Sequence changes in a 65-residue minibinder modelled against a ferric uptake regulation protein

The target is a ferric uptake regulation protein from Burkholderiaceae, a member of a family of iron-responsive gene regulators; the sequence shown may be a single domain of it.

Target sequence: MRPTFPRVLVLEFFQQHAHEHFSAEQLYKRLNENMRNLSLGTLYRALGLLVDAKLLSSVAFGDGRLVYELNDGTRHDHLVCTACGCIHEFFDAEIEARQTAVADNFEFDVSERQLVVFGLCAECRKG
Starting binder sequence: QKAKYIAKLEELIEEYAKKKAKRSGEDEEFTEEEVRRAIRVLSKFLENRKVLSEDIVERVARIFQ

Backbone model:
């Protein structure tokens, strides 16, 4: 497979796994099941180009994880379980409005925002 | 309708594939199957978005570059 084509294949993978999150290492393992010539360096370059083009988003969780997800053009935030690592997406218009109001109070011109909430999911909080 | 944006994407992808062949020679030329797969994947990305613009279509097409 041509080394310049991995971008399409990575995007195709995320389209088949919409709303799922993968680290580069997880993605490398998954893609190398079908693409024996994909290097980790080639994968990082493809991921960078896809994030720069806004086809993927990267999310850095404070627990040391960097994951990628398909960017469908909608905003969402994340809940992360510190016990099992599960990730839930959410969007709340009132949270967005409050962030805007805070930024306005400081006279900020907002270009980007991210919200990650850490805690225990329903399953893990039961013990 | 998204049809005009999909048509523009296909045009750009085919244009980029031709430019690549000219610059790199036949050894680096994309096959017809590779072009069709790129069009299919990138078009699906556009179809799944709520809002489209010429900017996102151009950004998507540049992935094939």
């Amino acid at each position: 497979m041509r080394p310049t084509f991995p971008r399409v294949l990575v995007l195709e993978f995320f389209q088949q796994h919409a709303h799922e999150h993968f680290s580069a290492e997880q993605l490398y393992k998954r893609l190398n099941e079908n693409m024996r010539n994909l290097s980790l360096g080639t994968l990082y370059r493809a991921l960078g180009l896809l994030v720069d083009a806004k086809l993927l988003s990267s999310v850095a969780f404070g627990d040391g994880r960097l994951v990628y997800e398909l960017n469908d053009g909608t905003r969402h935030d994340h809940l992360v379980c510190t016990a099992c690592g599960c990730i839930h997406e959410f969007f709340d218009a009132e949270i967005e409005a409050r962030q805007t109001a805070v930024a306005d109070n400081f006279e900020f011109d907002v270009s980007e925002r991210q919200l990650v909430v850490f805690g225990l999911c329903a399953e893990c909080r039961k013990g | 309708q998204k049809a005009k944006y999909i048509a523009k994407l296909e045009e750009l992808i085919e244009e980029y594939a031709k430019k690549k062949a000219k610059r790199s020679g036949e050894d680096e030329e994309f096959t017809e199957e590779e072009v069709r797969r790129a069009i299919r994947v990138l078009s699906k990305f556009l179809e799944n978005r709520k809002v489209l613009s010429e900017d996102i279509v151009e950004r998507v097409a540049r992935i094939f570059q």

All structures and binding effects described here come from computation; none has been measured in a laboratory. The modelled site centres on a target helix that presents F5, R7, V8, L9, L11, E12 and Q15. Beside it lie R2 and T4, the hydrophobic residues L50, A53, L55 and L70, and a loop, N71 to G73. The surface is therefore mostly greasy, with positive charge at R2 and R7 and negative charge at E12 and D72. In the starting model, the binder's helix 2 supplies E34 (paired with target R2), R37 (paired with target E12), A38, V41 and F45, while helix 3 supplies V60, I63 and F64. Below, "the template" is the best design so far, and every mutant is compared with it.

1. The first mutant carries the changes E28Q, in a loop, and A38F, in helix 2. It is predicted to bind worse, so the template stays as it is. Binder E28 has no steady target contact, and Q28 only grazes target R2. A38 rests on target F5, whereas F38 sits against V8, and binder F64 also loses its contact with F5. The bulk of phenylalanine may disturb the packing around F5, but the two changes are not separated.

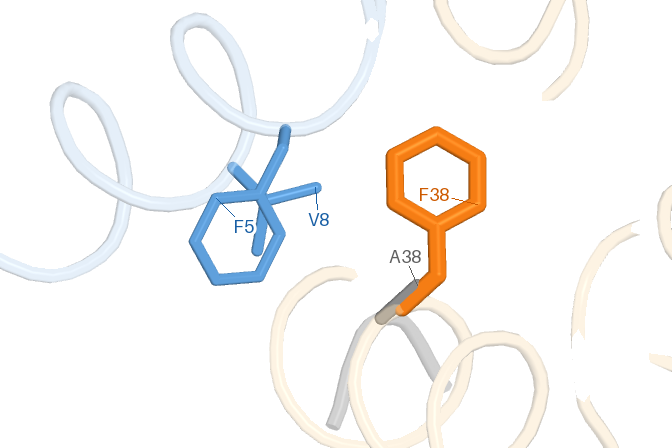
Close-up of A38F, with the old side chain in gray, the new one in orange and target residues F5 and V8 in blue. In every panel, a dashed line is a polar contact in that particular model; the description keeps to bonds found in a majority of the models.

2. The next mutant has one change, N48R, near the end of helix 2. Predicted binding is improved, and R48 enters the template. N48 makes no steady contact with the target. R48 hydrogen-bonds through its side chain to the backbone of target Q15 and lies against L70. Elsewhere, the backbone of binder F45 gains a bond to Q15, and the side chain of R59 gains one to the backbone of A53. Arginine's greater length probably lets it reach what asparagine cannot.

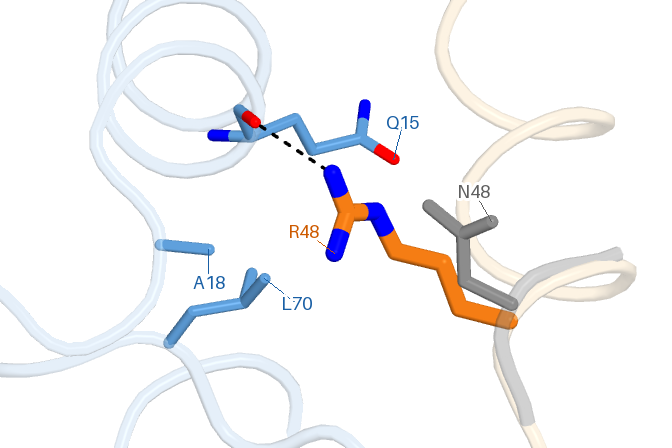
Close-up of N48R with target residues Q15, A18 and L70.

3. Here the changes are E34A in helix 2 and I63R in helix 3. The mutant is far inferior by the score, and the template is retained. In the template, E34 lightly touches target R2, while I63 packs on R7, L50 and L55 and bonds to R7 through its backbone. The mutant's model gives no dependable placement on the target, so its contacts cannot be read. A positive charge at 63, near target R7 and two leucines, is a plausible problem, though E34A may share the blame.

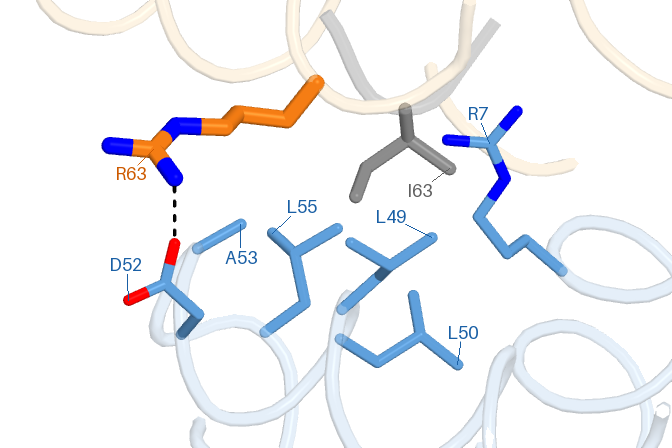
Close-up of I63R with target residues R7, L49, L50, D52, A53 and L55.

4. I63Q is tested alone. Predicted affinity decreases, and I63 remains in the template. Q63 still packs on target R7, L50 and L55, and its side chain now bonds to R7 in place of the backbone bond made by I63. Binder E34 gains a salt bridge with R2, but F45 loses its backbone bond to Q15. A polar side chain is presumably less at home than isoleucine beside the two leucines.

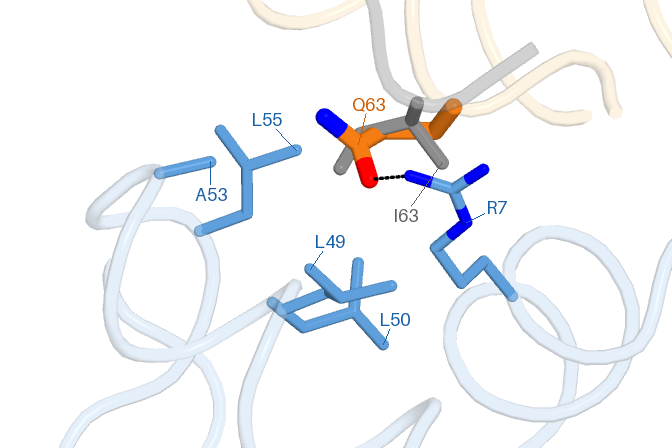
Close-up of I63Q with target residues R7, L49, L50, A53 and L55.

5. This mutant combines E34P in helix 2 with R59Y in helix 3. The modelled interaction gets much weaker, and neither change is carried forward. P34 packs on target F5 instead of lightly touching R2. Y59 keeps the packing on A53 and K54 but loses R59's bond to the backbone of A53. Further off, F45 loses its bond to Q15, R48 its contact with L70 and I63 its contact with L50. Loss of the negative charge near R2 may contribute, but the pair cannot be untangled.

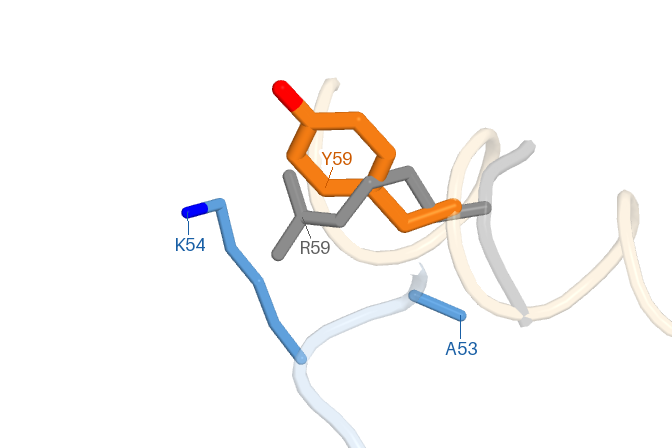
Close-up of R59Y with target residues A53 and K54.

6. Two helix 2 positions change together: A38Q and R48N, the latter restoring the starting residue. Predicted binding is sharply reduced, and the template keeps A38 and R48. Q38 gains a hydrogen bond to target T4 and still packs on V8. N48 loses both the bond to the backbone of Q15 and the packing on L70, as expected of a shorter side chain. The bonds from F45 to Q15 and from R59 to A53 also vanish, while binder R49 and K50 pick up contacts around D72 to T74. The N48R result suggests that R48N does harm; the share due to A38Q is unknown.

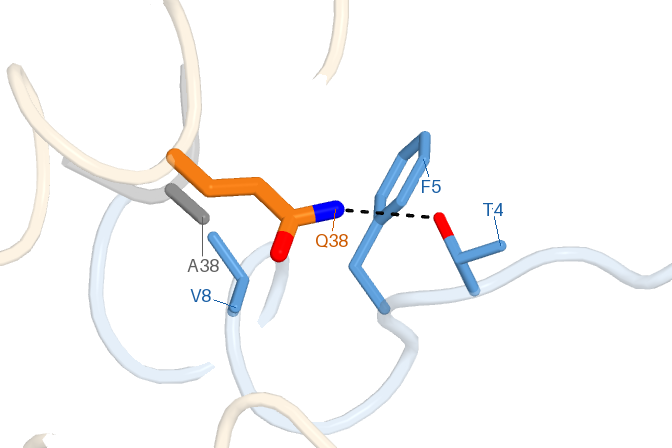
Close-up of A38Q with target residues T4, F5 and V8.

7. T31I, a loop change, is made by itself. The mutant is inferior by the score, and T31 stays. Neither threonine nor isoleucine has a steady target contact here. Binder K20 gains packing on F5 and E26 a salt bridge with R2, while R48 loses L70. These contacts do not account for the result.

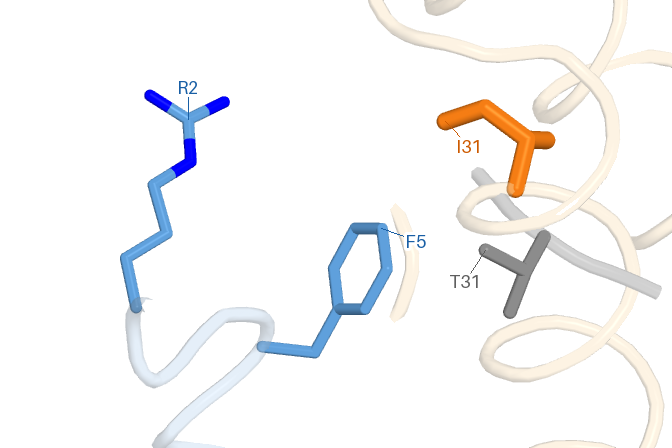
Close-up of T31I with target residues R2 and F5.

8. F30L in the loop is paired with R37L in helix 2. The mutant is predicted to bind worse, leaving the template unaltered. F30 only grazes target R2, whereas L30 packs on F5. R37 packs on L9 and forms a salt bridge with E12; L37 packs on V8 instead. Uncharged leucine cannot pair with E12, which probably matters, although F30L is not tested separately.

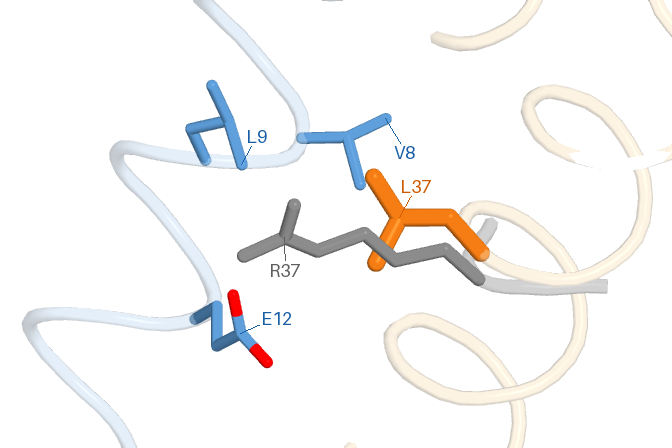
Close-up of R37L with target residues V8, L9 and E12.

9. Neighbouring loop residues change in F30V plus T31E. Predicted binding is essentially unchanged, and the template is kept. V30 loses the light touch on target R2, while E31 forms a salt bridge with R2, as does binder E34. Binder R37, however, now lies near target R36, which has the same charge. These opposing charge effects may roughly cancel.

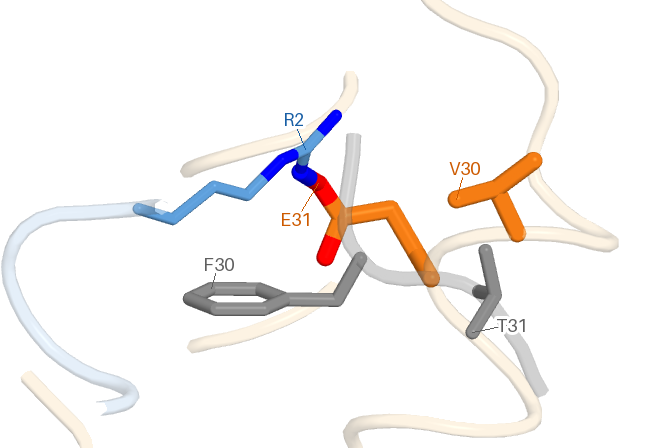
Close-up of F30V and T31E with target residue R2, the old binder being laid onto the new pose.

10. Both changes in this mutant lie in helix 3: I56L and F64M. It is superior by the score and becomes the template. Position 56 has no steady target contact before or after. F64 packs on target F5, while M64 only brushes T4 and V8. Around them, binder F30 gains packing on T4, R37 on F5 and A38 on V8. Methionine's more flexible, non-aromatic side chain may allow this rearrangement, but the improvement belongs to the pair.

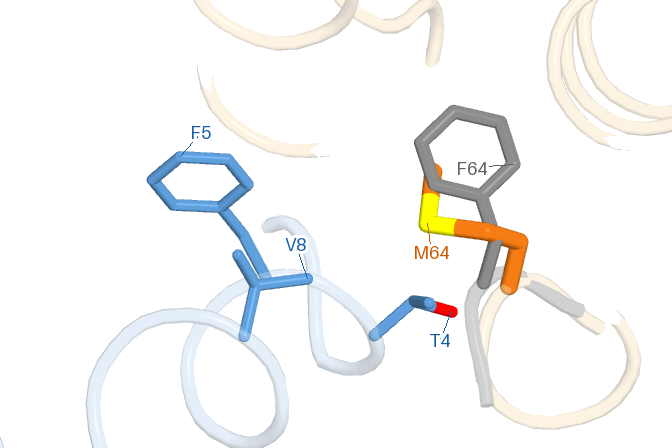
Close-up of F64M with target residues T4, F5 and V8.

11. Q65A alters only the binder's last residue. Predicted affinity is about the same, and Q65 is retained. The glutamine lightly touches target T4 and R7; A65 bonds to R7 through its backbone. R37 gains a bond to T4 and M64 packs on F5, but F30 loses T4, and E34 and R37 lose F5. Gains and losses appear to balance.

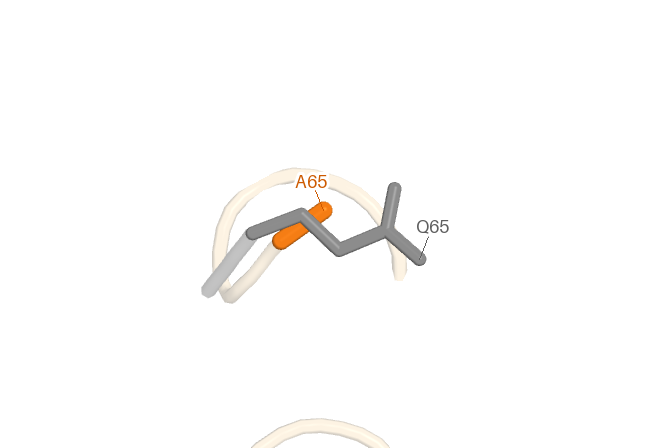
Close-up of Q65A, with no target residue close enough to be drawn.

12. A38Y in helix 2 is joined by R59I in helix 3. The mutant is predicted to bind far worse and is set aside. Y38 gains a bond to target T4 and packs on F5 and V8, yet F30, E34 and R37 lose their respective contacts with T4, F5 and L9. I59 only grazes A53, since its nonpolar side chain cannot replace R59's hydrogen bond. That loss may weigh on the result, as may the bulk at 38.

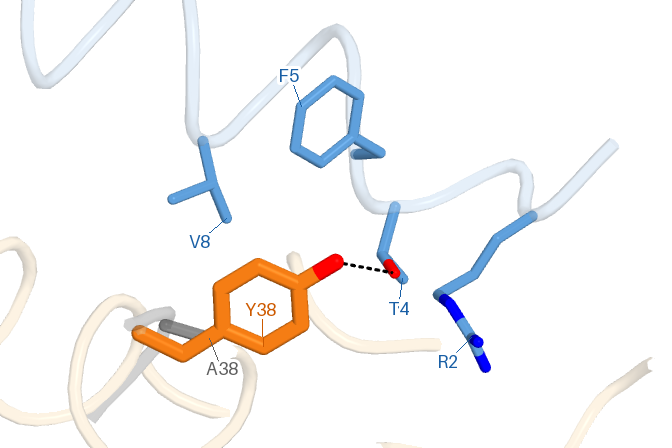
Close-up of A38Y with target residues R2, T4, F5 and V8.

13. Helix 2 now receives E34Y and V41S. The modelled interaction gets weaker, and the template stands. Y34 keeps the packing on target F5 but loses the salt bridge with R2. S41 adds a side-chain bond to Q15 and keeps V41's backbone bond there, but only the packing on E12 survives; V8 and L11 are lost. Small, polar serine probably suits those two hydrophobic residues less well than valine, though E34Y may also contribute.

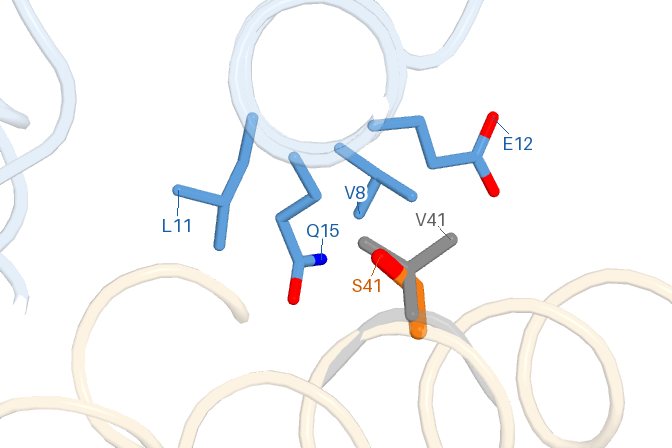
Close-up of V41S with target residues V8, L11, E12 and Q15.

14. E34R comes with Q65F at the chain's end. Predicted binding is reduced, so both original residues remain. R34 still packs on target F5, but the salt bridge with R2 is gone. F65 only grazes R7. Binder R37, R49 and I63 also lose contacts with L9, N71 and R7 respectively. Placing like charges at 34 and target R2 is a likely handicap, although Q65F is not isolated.

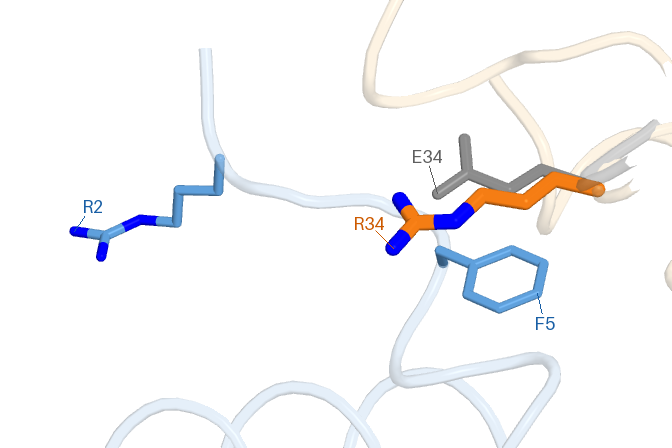
Close-up of E34R with target residues R2 and F5.

15. K50P, in the loop after helix 2, accompanies Q65A. The mutant is predicted to bind about as well as the template, which is kept. K50 has no steady contact, while P50 packs on target G73. A65 again bonds to R7 through its backbone, but R37 loses F5 and A38 loses V8. The small gains may be offset by these losses.

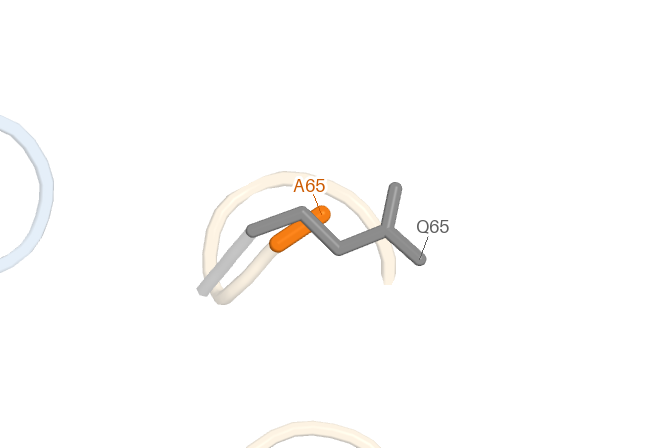
Close-up of Q65A in the mutant that also carries K50P, with no target residue close enough to be drawn.

16. K44R in helix 2 is also combined with Q65A. There is no clear shift in predicted affinity, and the template again stands. Both lysine and arginine pack on target Q15, and both are positively charged, which fits the flat result. A65 bonds to R7 as before; M64 gains F5, while F30 loses T4, and E34 and R37 lose F5.

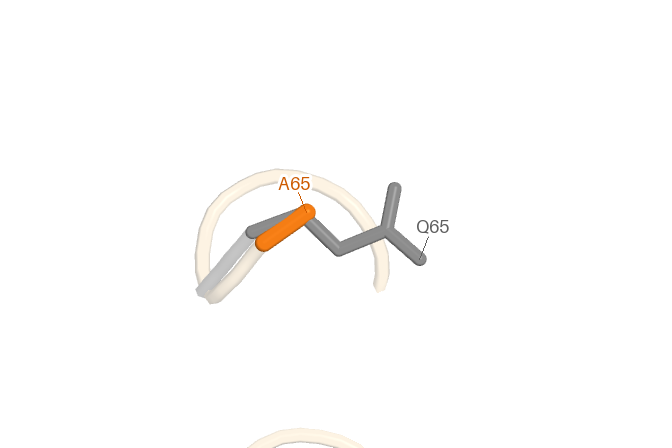
Close-up of Q65A in the mutant that also carries K44R, with no target residue close enough to be drawn.

The best design overall is the starting binder with N48R, I56L and F64M, and it is predicted to bind better than the start.

Final binder sequence: QKAKYIAKLEELIEEYAKKKAKRSGEDEEFTEEEVRRAIRVLSKFLERRKVLSEDLVERVARIMQ

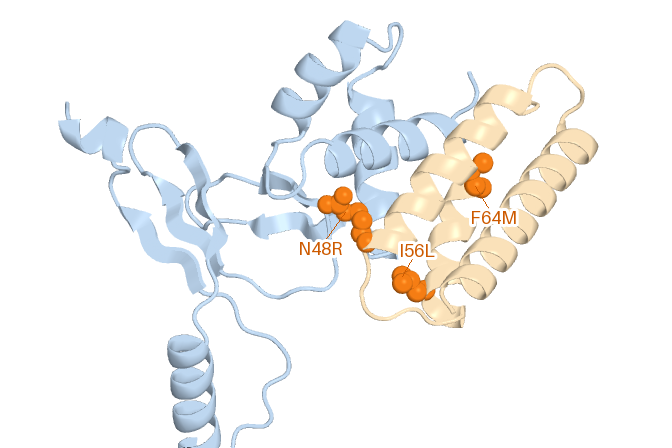
The whole final complex, with the target in pale blue, the binder in pale orange and the side chains that differ from the start as orange spheres.

The predictions favor a binder that covers the target's greasy helix and matches the charges at its edges. The clearest evidence comes from single changes: a long arginine at 48, reaching Q15 and L70, is preferred to asparagine, and hydrophobic isoleucine at 63, against L50 and L55, is preferred to glutamine. Other lessons rest on paired changes and are less certain. Position 34 seems to want a negative charge facing R2, since alanine, proline, tyrosine and arginine all appear in weaker mutants. Arginine at 37 suits E12, and arginine at 59 suits the backbone of A53. Valine at 41 suits V8 and L11, and small alanine at 38 fares better than phenylalanine, glutamine or tyrosine. Leucine at 56 and methionine at 64 are favored only as a pair. F45 and V60 also pack on the hydrophobic surface, but neither is varied. Positions 44 and 65 look tolerant of the conservative changes K44R and Q65A. What to avoid is a polar or positively charged residue at 63, lost charge pairing at 34 or 37, and bulk at 38. Isoleucine at 31 is also disfavored, for reasons the contacts do not reveal. A new hydrogen bond is no guarantee of gain: several weaker mutants form one while losing packing or charge pairing elsewhere.